The target was a DUF3253 domain-containing protein from Pleosporales: MILDHDQEEILRKHLKALLGRRPYPKTICPSEVARALDQEELDKLECYDWRDCMENVRNLCWEMRAFGVVEVLQKGEVVKAKSIDEIIGPIRVRYHPDHRRQEMM

The starting binder was a nanobody (VHH): EVQLVESGGGLVQPGGSLTLSCAASGFTVSSYLMAWYRQAPGKKRELVAGILVNGGTFYMDSVKGRFTISRDNAKNSVYLQMNSLRAEDTAVYYCAAFRLKGGLTYYWGQGTLVTVSS

The two are predicted to dock like this:
């Protein structure tokens, strides 16, 4: 499902807040983003509960990885895969170290 | 055959404005994640602003509220409106295009220099 701009902004807001509170090199699970959604946000995302939003959260994480904003990890290792379609199983996400350093002046 | 050509860079005083343009050929900008990056002397290249296929935008914190990324599908171009420019915005600015589906594909422009100085 392709999110519109307003729907994507809901997810990105929560993703940014969670990543900002998690000190490097610690990670978040995409389910933390989905579980942070309130009922109004769930309704706008056309989700009955947070589990229905998981695919969209995962896709957003991959888009942010493509921009170099985040790293995606599996089993403690940074993923080298070129496509989300190559990834099987749970992922973890954190700010890319270069992005974090740019914010520390 | 893919090409990204940046333009609009130059010398500007602090507080001034510039509009950067990125003309794309060989692909349709609305089908790619599009972004502006910058690299100041002695620093790593950093993301400035991005625009998703769905039109959603995001910005690095230091430019939020001052810079606006936009896309013109009819002209197959991406723009960066830069207002309230500061000395720390001095850098070479690069247009970039990314496609995620079917394997990540990267394209970069040659860059355009923005100098913010009195």
């Amino acid at each position: 499902m392709i999110l519109d701009h307003d729907q994507e902004e809901i997810l990105r807001k929560h993703l940014k807040a969670l990543l900002g509170r998690r000190p490097y090199p610690k990670t978040i699970c995409p389910s933390e983003v989905a579980r942070a959604l309130d009922q109004e946000e769930l309704d706008k995302l056309e989700c009955y509960d947070w589990r229905d939003c998981m695919e969209n959260v995962r896709n957003l994480c991959w888009e942010m990885r493509a921009f170099g904003v985040v790293e995606v990890l599996q089993k403690g290792e940074v993923v080298k895969a070129k496509s989300i379609d190559e990834i099987i199983g749970p992922i973890r996400v954190r700010y890319h170290p270069d992005h974090r350093r740019q914010e520390m002046m | 055959e893919v090409q990204l050509v940046e333009s609009g860079g130059g010398l500007v005083q602090p507080g001034g404005s510039l509009t950067l343009s990125c003309a794309a050929s060989g692909f349709t900008v609305s089908s790619y994640l599009m972004a502006w990056y910058r690299q100041a002397p002695g620093k790593k290249r950093e993301l400035v602003a991005g625009i998703l296929v769905n039109g959603g935008t995001f910005y690095m914190d230091s430019v939020k509220g001052r810079f606006t990324i936009s896309r013109d599908n009819a002209k197959n171009s991406v723009y960066l409106q830069m207002n309230s420019l500061r000395a720390e915005d001095t850098a070479v600015y690069y247009c970039a295009a990314f496609r995620l589906k079917g394997g990540l594909t990267y394209y970069w422009g040659q860059g355009t220099l923005v100098t913010v100085s009195s």

The site lay largely on helices, with target residues H5, E8, R12 and K16 in one stretch and L60 and W62 through F67 in another. Target loops added I2 to D4, V69, K82, S83 and several residues between D98 and M105, giving a surface of mixed charged and nonpolar groups. Numbering is sequential along each chain and follows no antibody scheme. Every structure and binding outcome here was computed, and none was measured. Each round altered the best design so far, called the template.

For round 1, consider N to W at position 54, in the binder's CDR2. The starting design had no reliably placed pose, so the asparagine's partners were unknown. The change tended to worsen predicted binding and was dropped. The variant could not be placed either, leaving no contacts to explain the result.

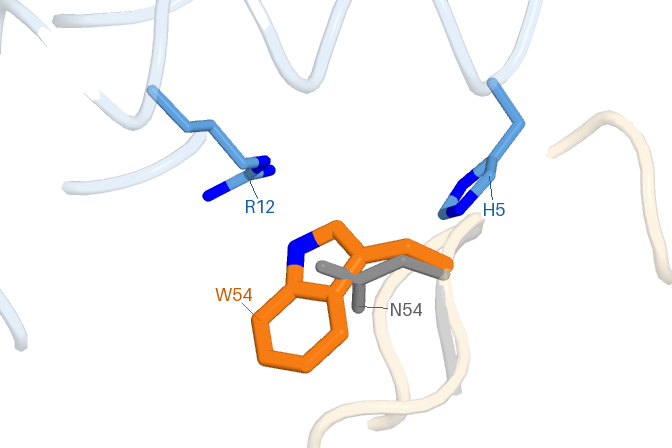
N to W at position 54 with target H5 and R12, the old binder laid onto the new pose; in close-ups the old side chain is gray, the new one orange and target residues blue. Each close-up shows one of several predicted models, with close polar atoms joined by dashes; some don't hold up in repeat predictions, and the text doesn't count them.

Round 2 combined F to Y at position 58 in CDR2 with L to G at position 100 in CDR3, again with the old contacts unknown. The variant was predicted to be a worse binder of the target than the template. Its pose remained uncertain, and the added hydroxyl could not be judged apart from the removed leucine side chain.

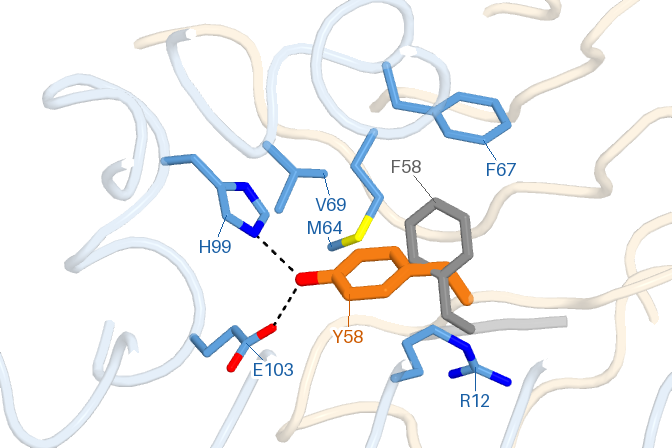
F to Y at position 58, with target R12, M64, F67, V69, H99 and E103.

Round 3 changed V to L at position 53 in CDR2, where the valine had no assignable contacts. As far as predicted binding went, this was beneficial, and the variant became the template. The binder now had a credible pose, with L53 just grazing target E63. Leucine reaches farther than valine and does not branch next to the backbone, which may have suited the loop, but so faint a contact explained little.

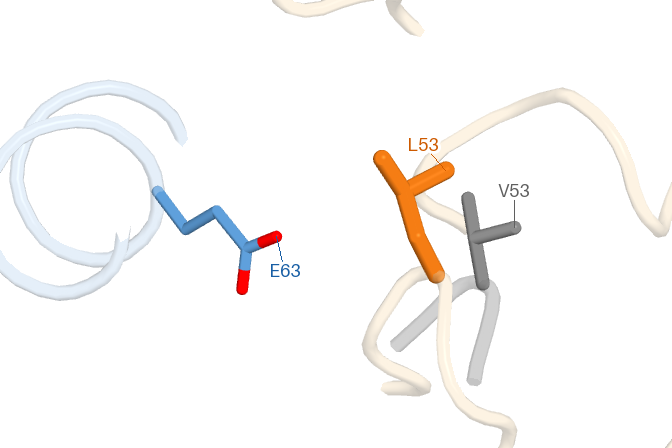
V to L at position 53, with target E63.

In round 4 a change was made to CDR1: A to V at position 35, where the alanine's methyl group rested against target F67. The computed outcome for binding was a steep decline. The variant had no dependable pose, suggesting that the space beside the aromatic ring was too tight for a branched side chain.

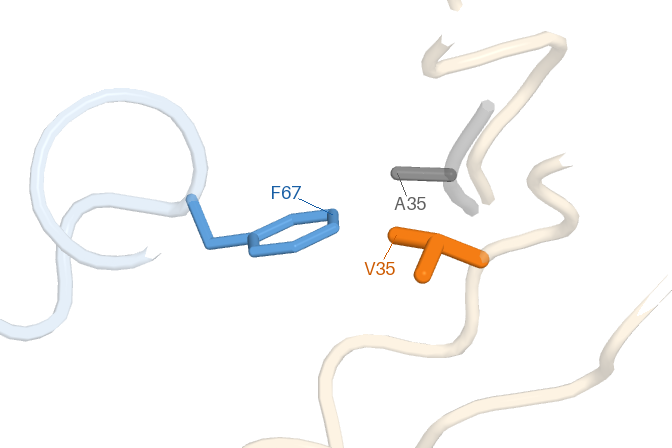
A to V at position 35, with target F67.

Round 5 replaced the same neighbour of target F67, this time with A to D at position 35. Binding was examined, and the predicted result was a large loss relative to the template. No trustworthy pose emerged. Aspartate, like valine, is bigger than alanine, and it probably added the cost of burying a charge against a nonpolar ring.

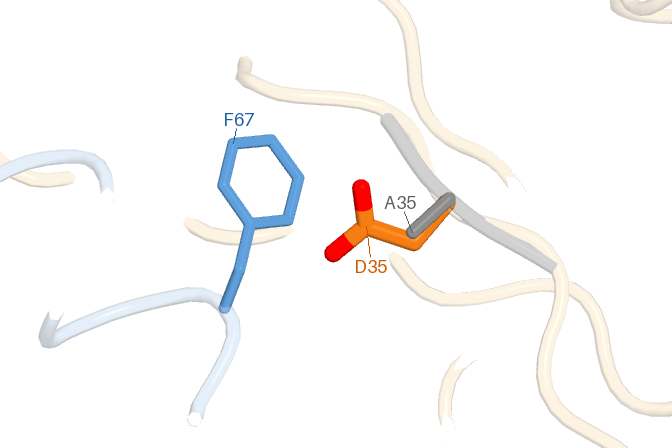
A to D at position 35, laid onto the template's pose, with target F67.

For round 6, consider L to H at position 52, a CDR2 leucine that lay against target E8, E63 and F67. This tended to worsen modelled binding severely, and the binder could no longer be placed with confidence. Leucine can cover both an aromatic ring and the carbon stems of glutamates, a job for which the more polar histidine was probably ill suited.

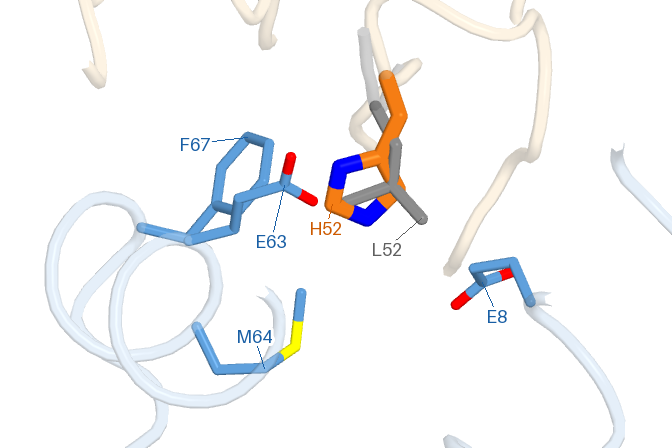
L to H at position 52, laid onto the template's pose, with target E8, E63, M64 and F67.

Round 7 paired M to V at position 34 with A to Y at position 35. In the template's CDR1, M34 only brushed target F67, while A35 sat against it. The variant was expected to be a far worse binder than the template, and its pose was unresolved. Neither change was isolated, although crowding by tyrosine would fit the earlier results at position 35.

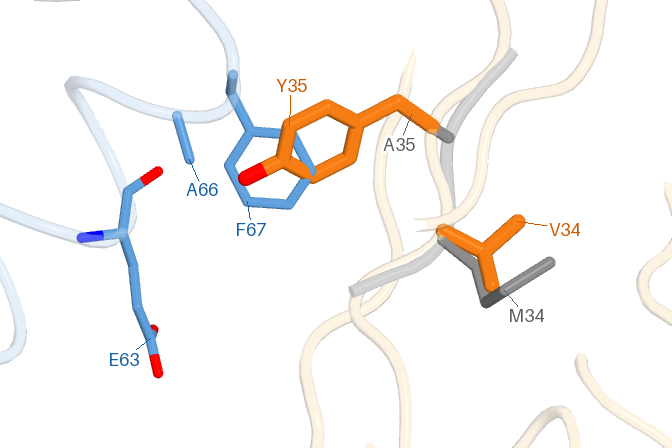
A to Y at position 35 and M to V at position 34, laid onto the template's pose, with target E63, A66 and F67.

Round 8 changed G to D at position 50, a CDR2 glycine in light contact with target F67. For predicted binding, this was strongly detrimental, and no reliable pose remained. Glycine has no side chain, so aspartate presumably brought both bulk and charge to a spot that the target's ring needed.

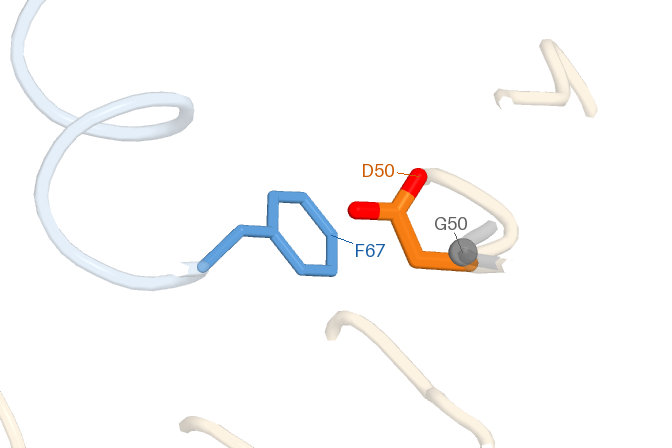
G to D at position 50, laid onto the template's pose, with target F67.

In round 9 two changes were made to CDR2: N to W at position 54 and G to Q at position 56. N54 had hydrogen-bonded to the backbone of target L3 and D4, and G56 had skimmed target H5. The predicted outcome was a sharp decline, with no pose firm enough to read. Tryptophan may have been too bulky, in keeping with round 1, but the glutamine could also have contributed.

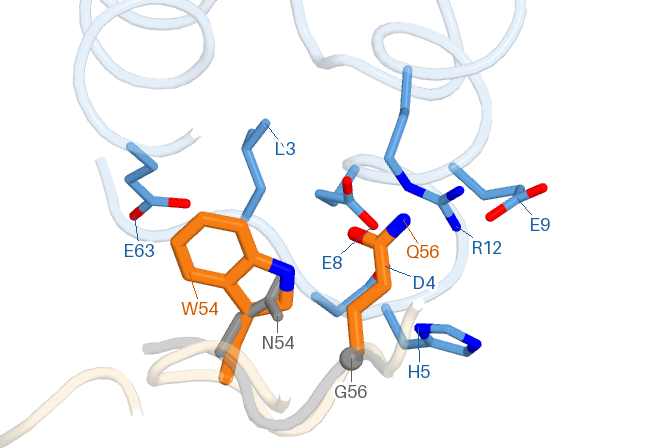
N to W at position 54 and G to Q at position 56, laid onto the template's pose, with target residues including L3, D4, H5 and E8.

Round 10 tried K to W at position 101, a CDR3 lysine with no persistent target contact. When binding was modelled, the result was a large loss against the template, and the pose became uncertain. The contacts did not explain this, though exchanging a flexible, charged side chain for a large ring might have altered the loop's shape.

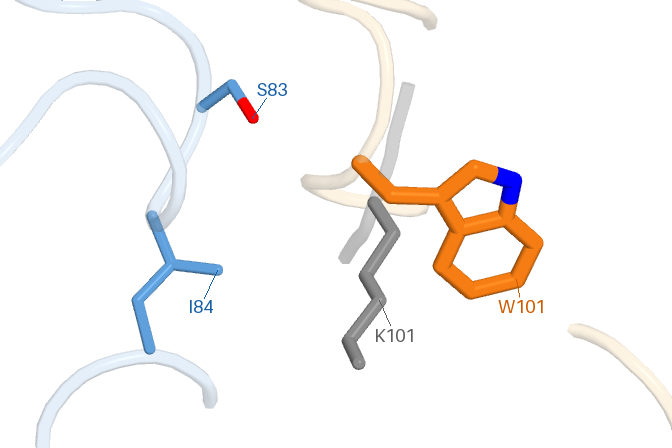
K to W at position 101, laid onto the template's pose, with target S83 and I84.

For round 11, consider L to P at position 33 together with G to S at position 56. L33, in CDR1, leaned on target E63 and F67, while G56 barely reached target H5. The pair tended to weaken predicted binding greatly and left no convincing pose. Proline restricts the backbone and lacks leucine's reach, making it a plausible cause, but its effect was not separated from that of the serine.

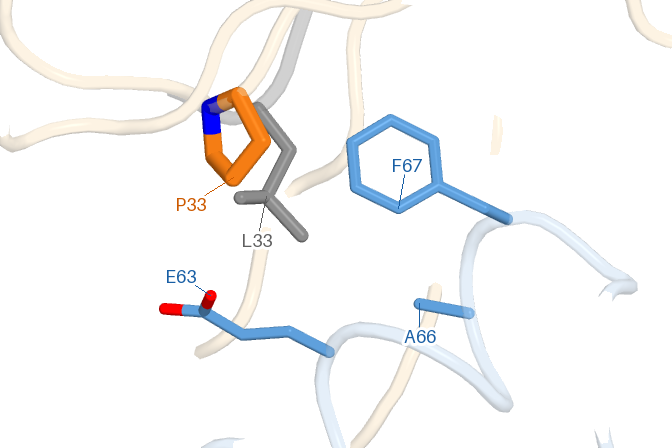
L to P at position 33, laid onto the template's pose, with target E63, A66 and F67.

Round 12 changed N to S at position 54, replacing the amide that hydrogen-bonded to the backbone of target L3 and D4. This variant was predicted to be a far better binder than the template and took its place, with L53 carried along. S54 now sat against target E8. Binder L53 packed against target E63 and hydrogen-bonded to it through its own backbone, and the backbone of binder G102 bonded to target D85, while binder L104 lost its contact with target A66. The smaller residue probably let CDR2 settle closer to the helices, a fit worth more than the asparagine's hydrogen bonds.

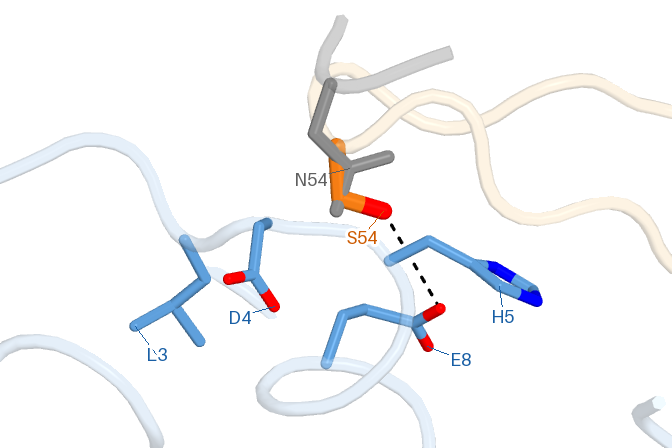
N to S at position 54, with target L3, D4, H5 and E8.

Round 13 combined L to H at position 53 with S to Q at position 54, replacing the residues that engaged target E63 and E8, respectively. As far as computed binding went, the pair was highly detrimental. H53 only grazed E63, without the backbone hydrogen bond, and Q54 lay against target I2 instead of E8. Binder L104 regained target A66, while binder G102 lost its bond to target D85. Much of the previous rearrangement was thus undone, perhaps because a longer residue at 54 pushed the loop out again, though histidine may have shared the blame.

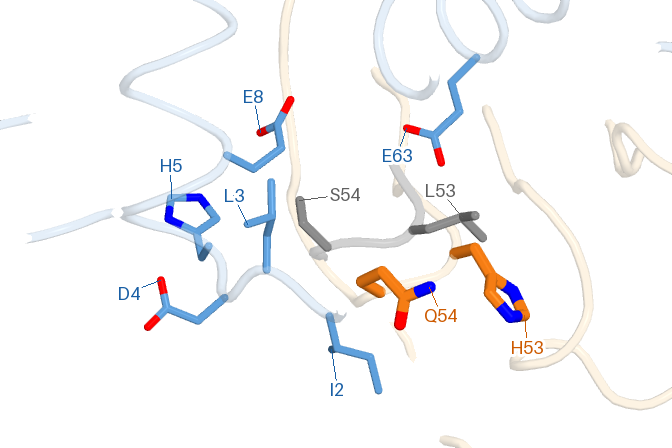
S to Q at position 54 and L to H at position 53, with target I2, L3, D4, H5, E8 and E63.

In round 14 the binder received two changes: L to F at position 52 and F to L at position 98. L52 had contacted target E8, R12, E63 and F67, and F98, in CDR3, had rested on target A66. The predicted outcome for binding was an improvement, and both changes entered the template. F52 kept the leucine's partners and also reached target L60, M64 and M104, while L98 touched F67 as well as A66.

Elsewhere, binder D61 gained contact with target E103, and binder L104 with target A66. Binder F58 and L100 came away from target M64 and W62, respectively, and the bond from binder G102 to target D85 disappeared. The ring at 52 plausibly filled a nonpolar hollow more completely, but neither change could be credited alone.

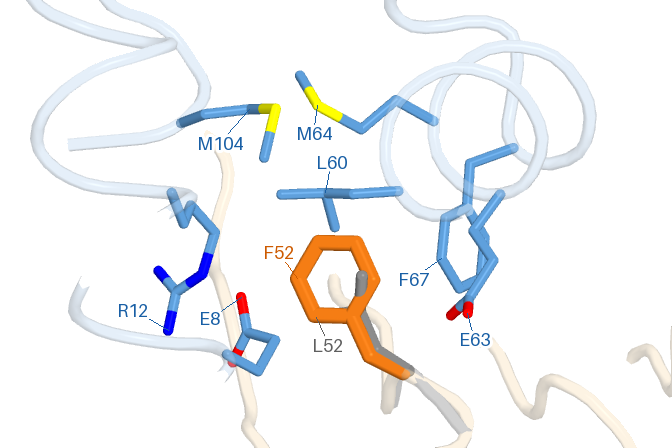
L to F at position 52, with target E8, R12, L60, E63, M64, F67 and M104.

Round 15 joined A to L at position 35 with L to I at position 53. A35 lay against target F67, and L53 held target E63 through packing and a backbone hydrogen bond. Binding was examined, and the computed result was a heavy loss relative to the template, with no reliable pose. Leucine probably crowded position 35, and isoleucine restored the branching near the backbone that valine had at 53. Either could have mattered.

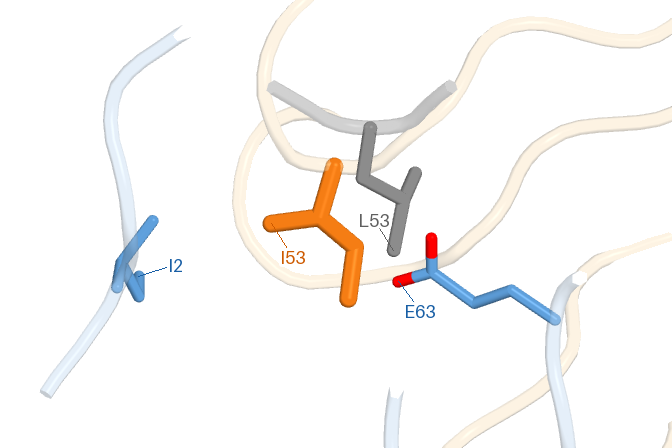
L to I at position 53, with target I2 and E63.

For round 16, consider G to L at position 55 and L to D at position 104. G55, in CDR2, lightly touched target H5. L104, in CDR3, packed against target A66 and K82 and shared a backbone-to-backbone hydrogen bond with K82. Together the changes tended to make predicted binding much worse. L55 found no steady partner, while D104 formed a salt bridge with target R65 in place of the leucine's contacts. Binder G103 took over the backbone bond to K82, binder L100 met A66, and binder S54 lost a contact with target D4. The salt bridge apparently could not repay the lost packing, the loss of a flexible glycine, or both.

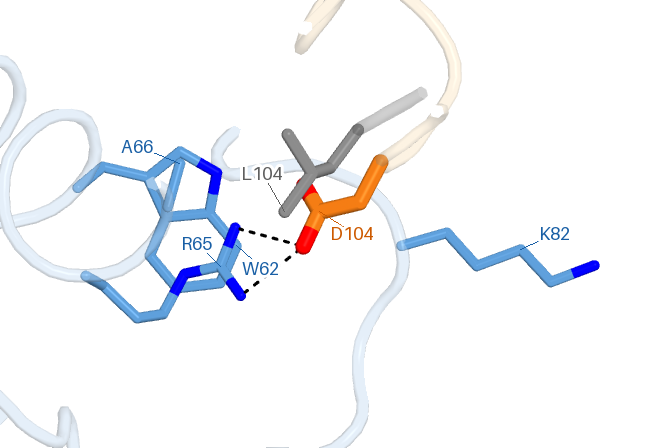
L to D at position 104, with target W62, R65, A66 and K82.

The best design overall came from round 14 and differed from the start by F52, L53, S54 and L98. It had a confidently modelled interface and ranked far above the start in predicted binding.

Its sequence was: EVQLVESGGGLVQPGGSLTLSCAASGFTVSSYLMAWYRQAPGKKRELVAGIFLSGGTFYMDSVKGRFTISRDNAKNSVYLQMNSLRAEDTAVYYCAALRLKGGLTYYWGQGTLVTVSS

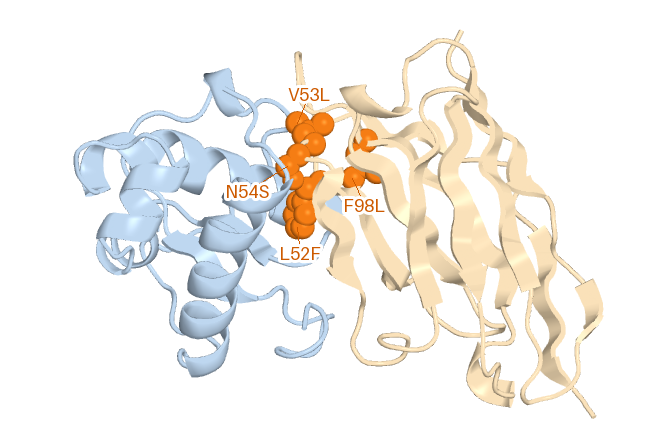
The whole final complex, with the target pale blue, the binder pale orange and the side chains that differ from the start as orange spheres.

Taken together, the predictions favored a close, nonpolar enclosure for target F67, built from binder L33, A35, L47, F52, F58 and L98. They favored very small residues at 35 and 50, and a large hydrophobic one at 52, with phenylalanine there and leucine at 98 the best pairing tried. Beside target E63 and E8, they preferred leucine at 53 and a small serine at 54.

Around this core, binder Y37 and Y106 hydrogen-bonded to the target backbone at F67 and A66, and binder M60, D61 and K64 met the target's tail, though none of these was varied. The predictions also favored keeping binder K101 and L104, the latter tested only in a pair. What they disfavored was extra bulk or charge at 35 and 50, a polar ring at 52, and long side chains at 54.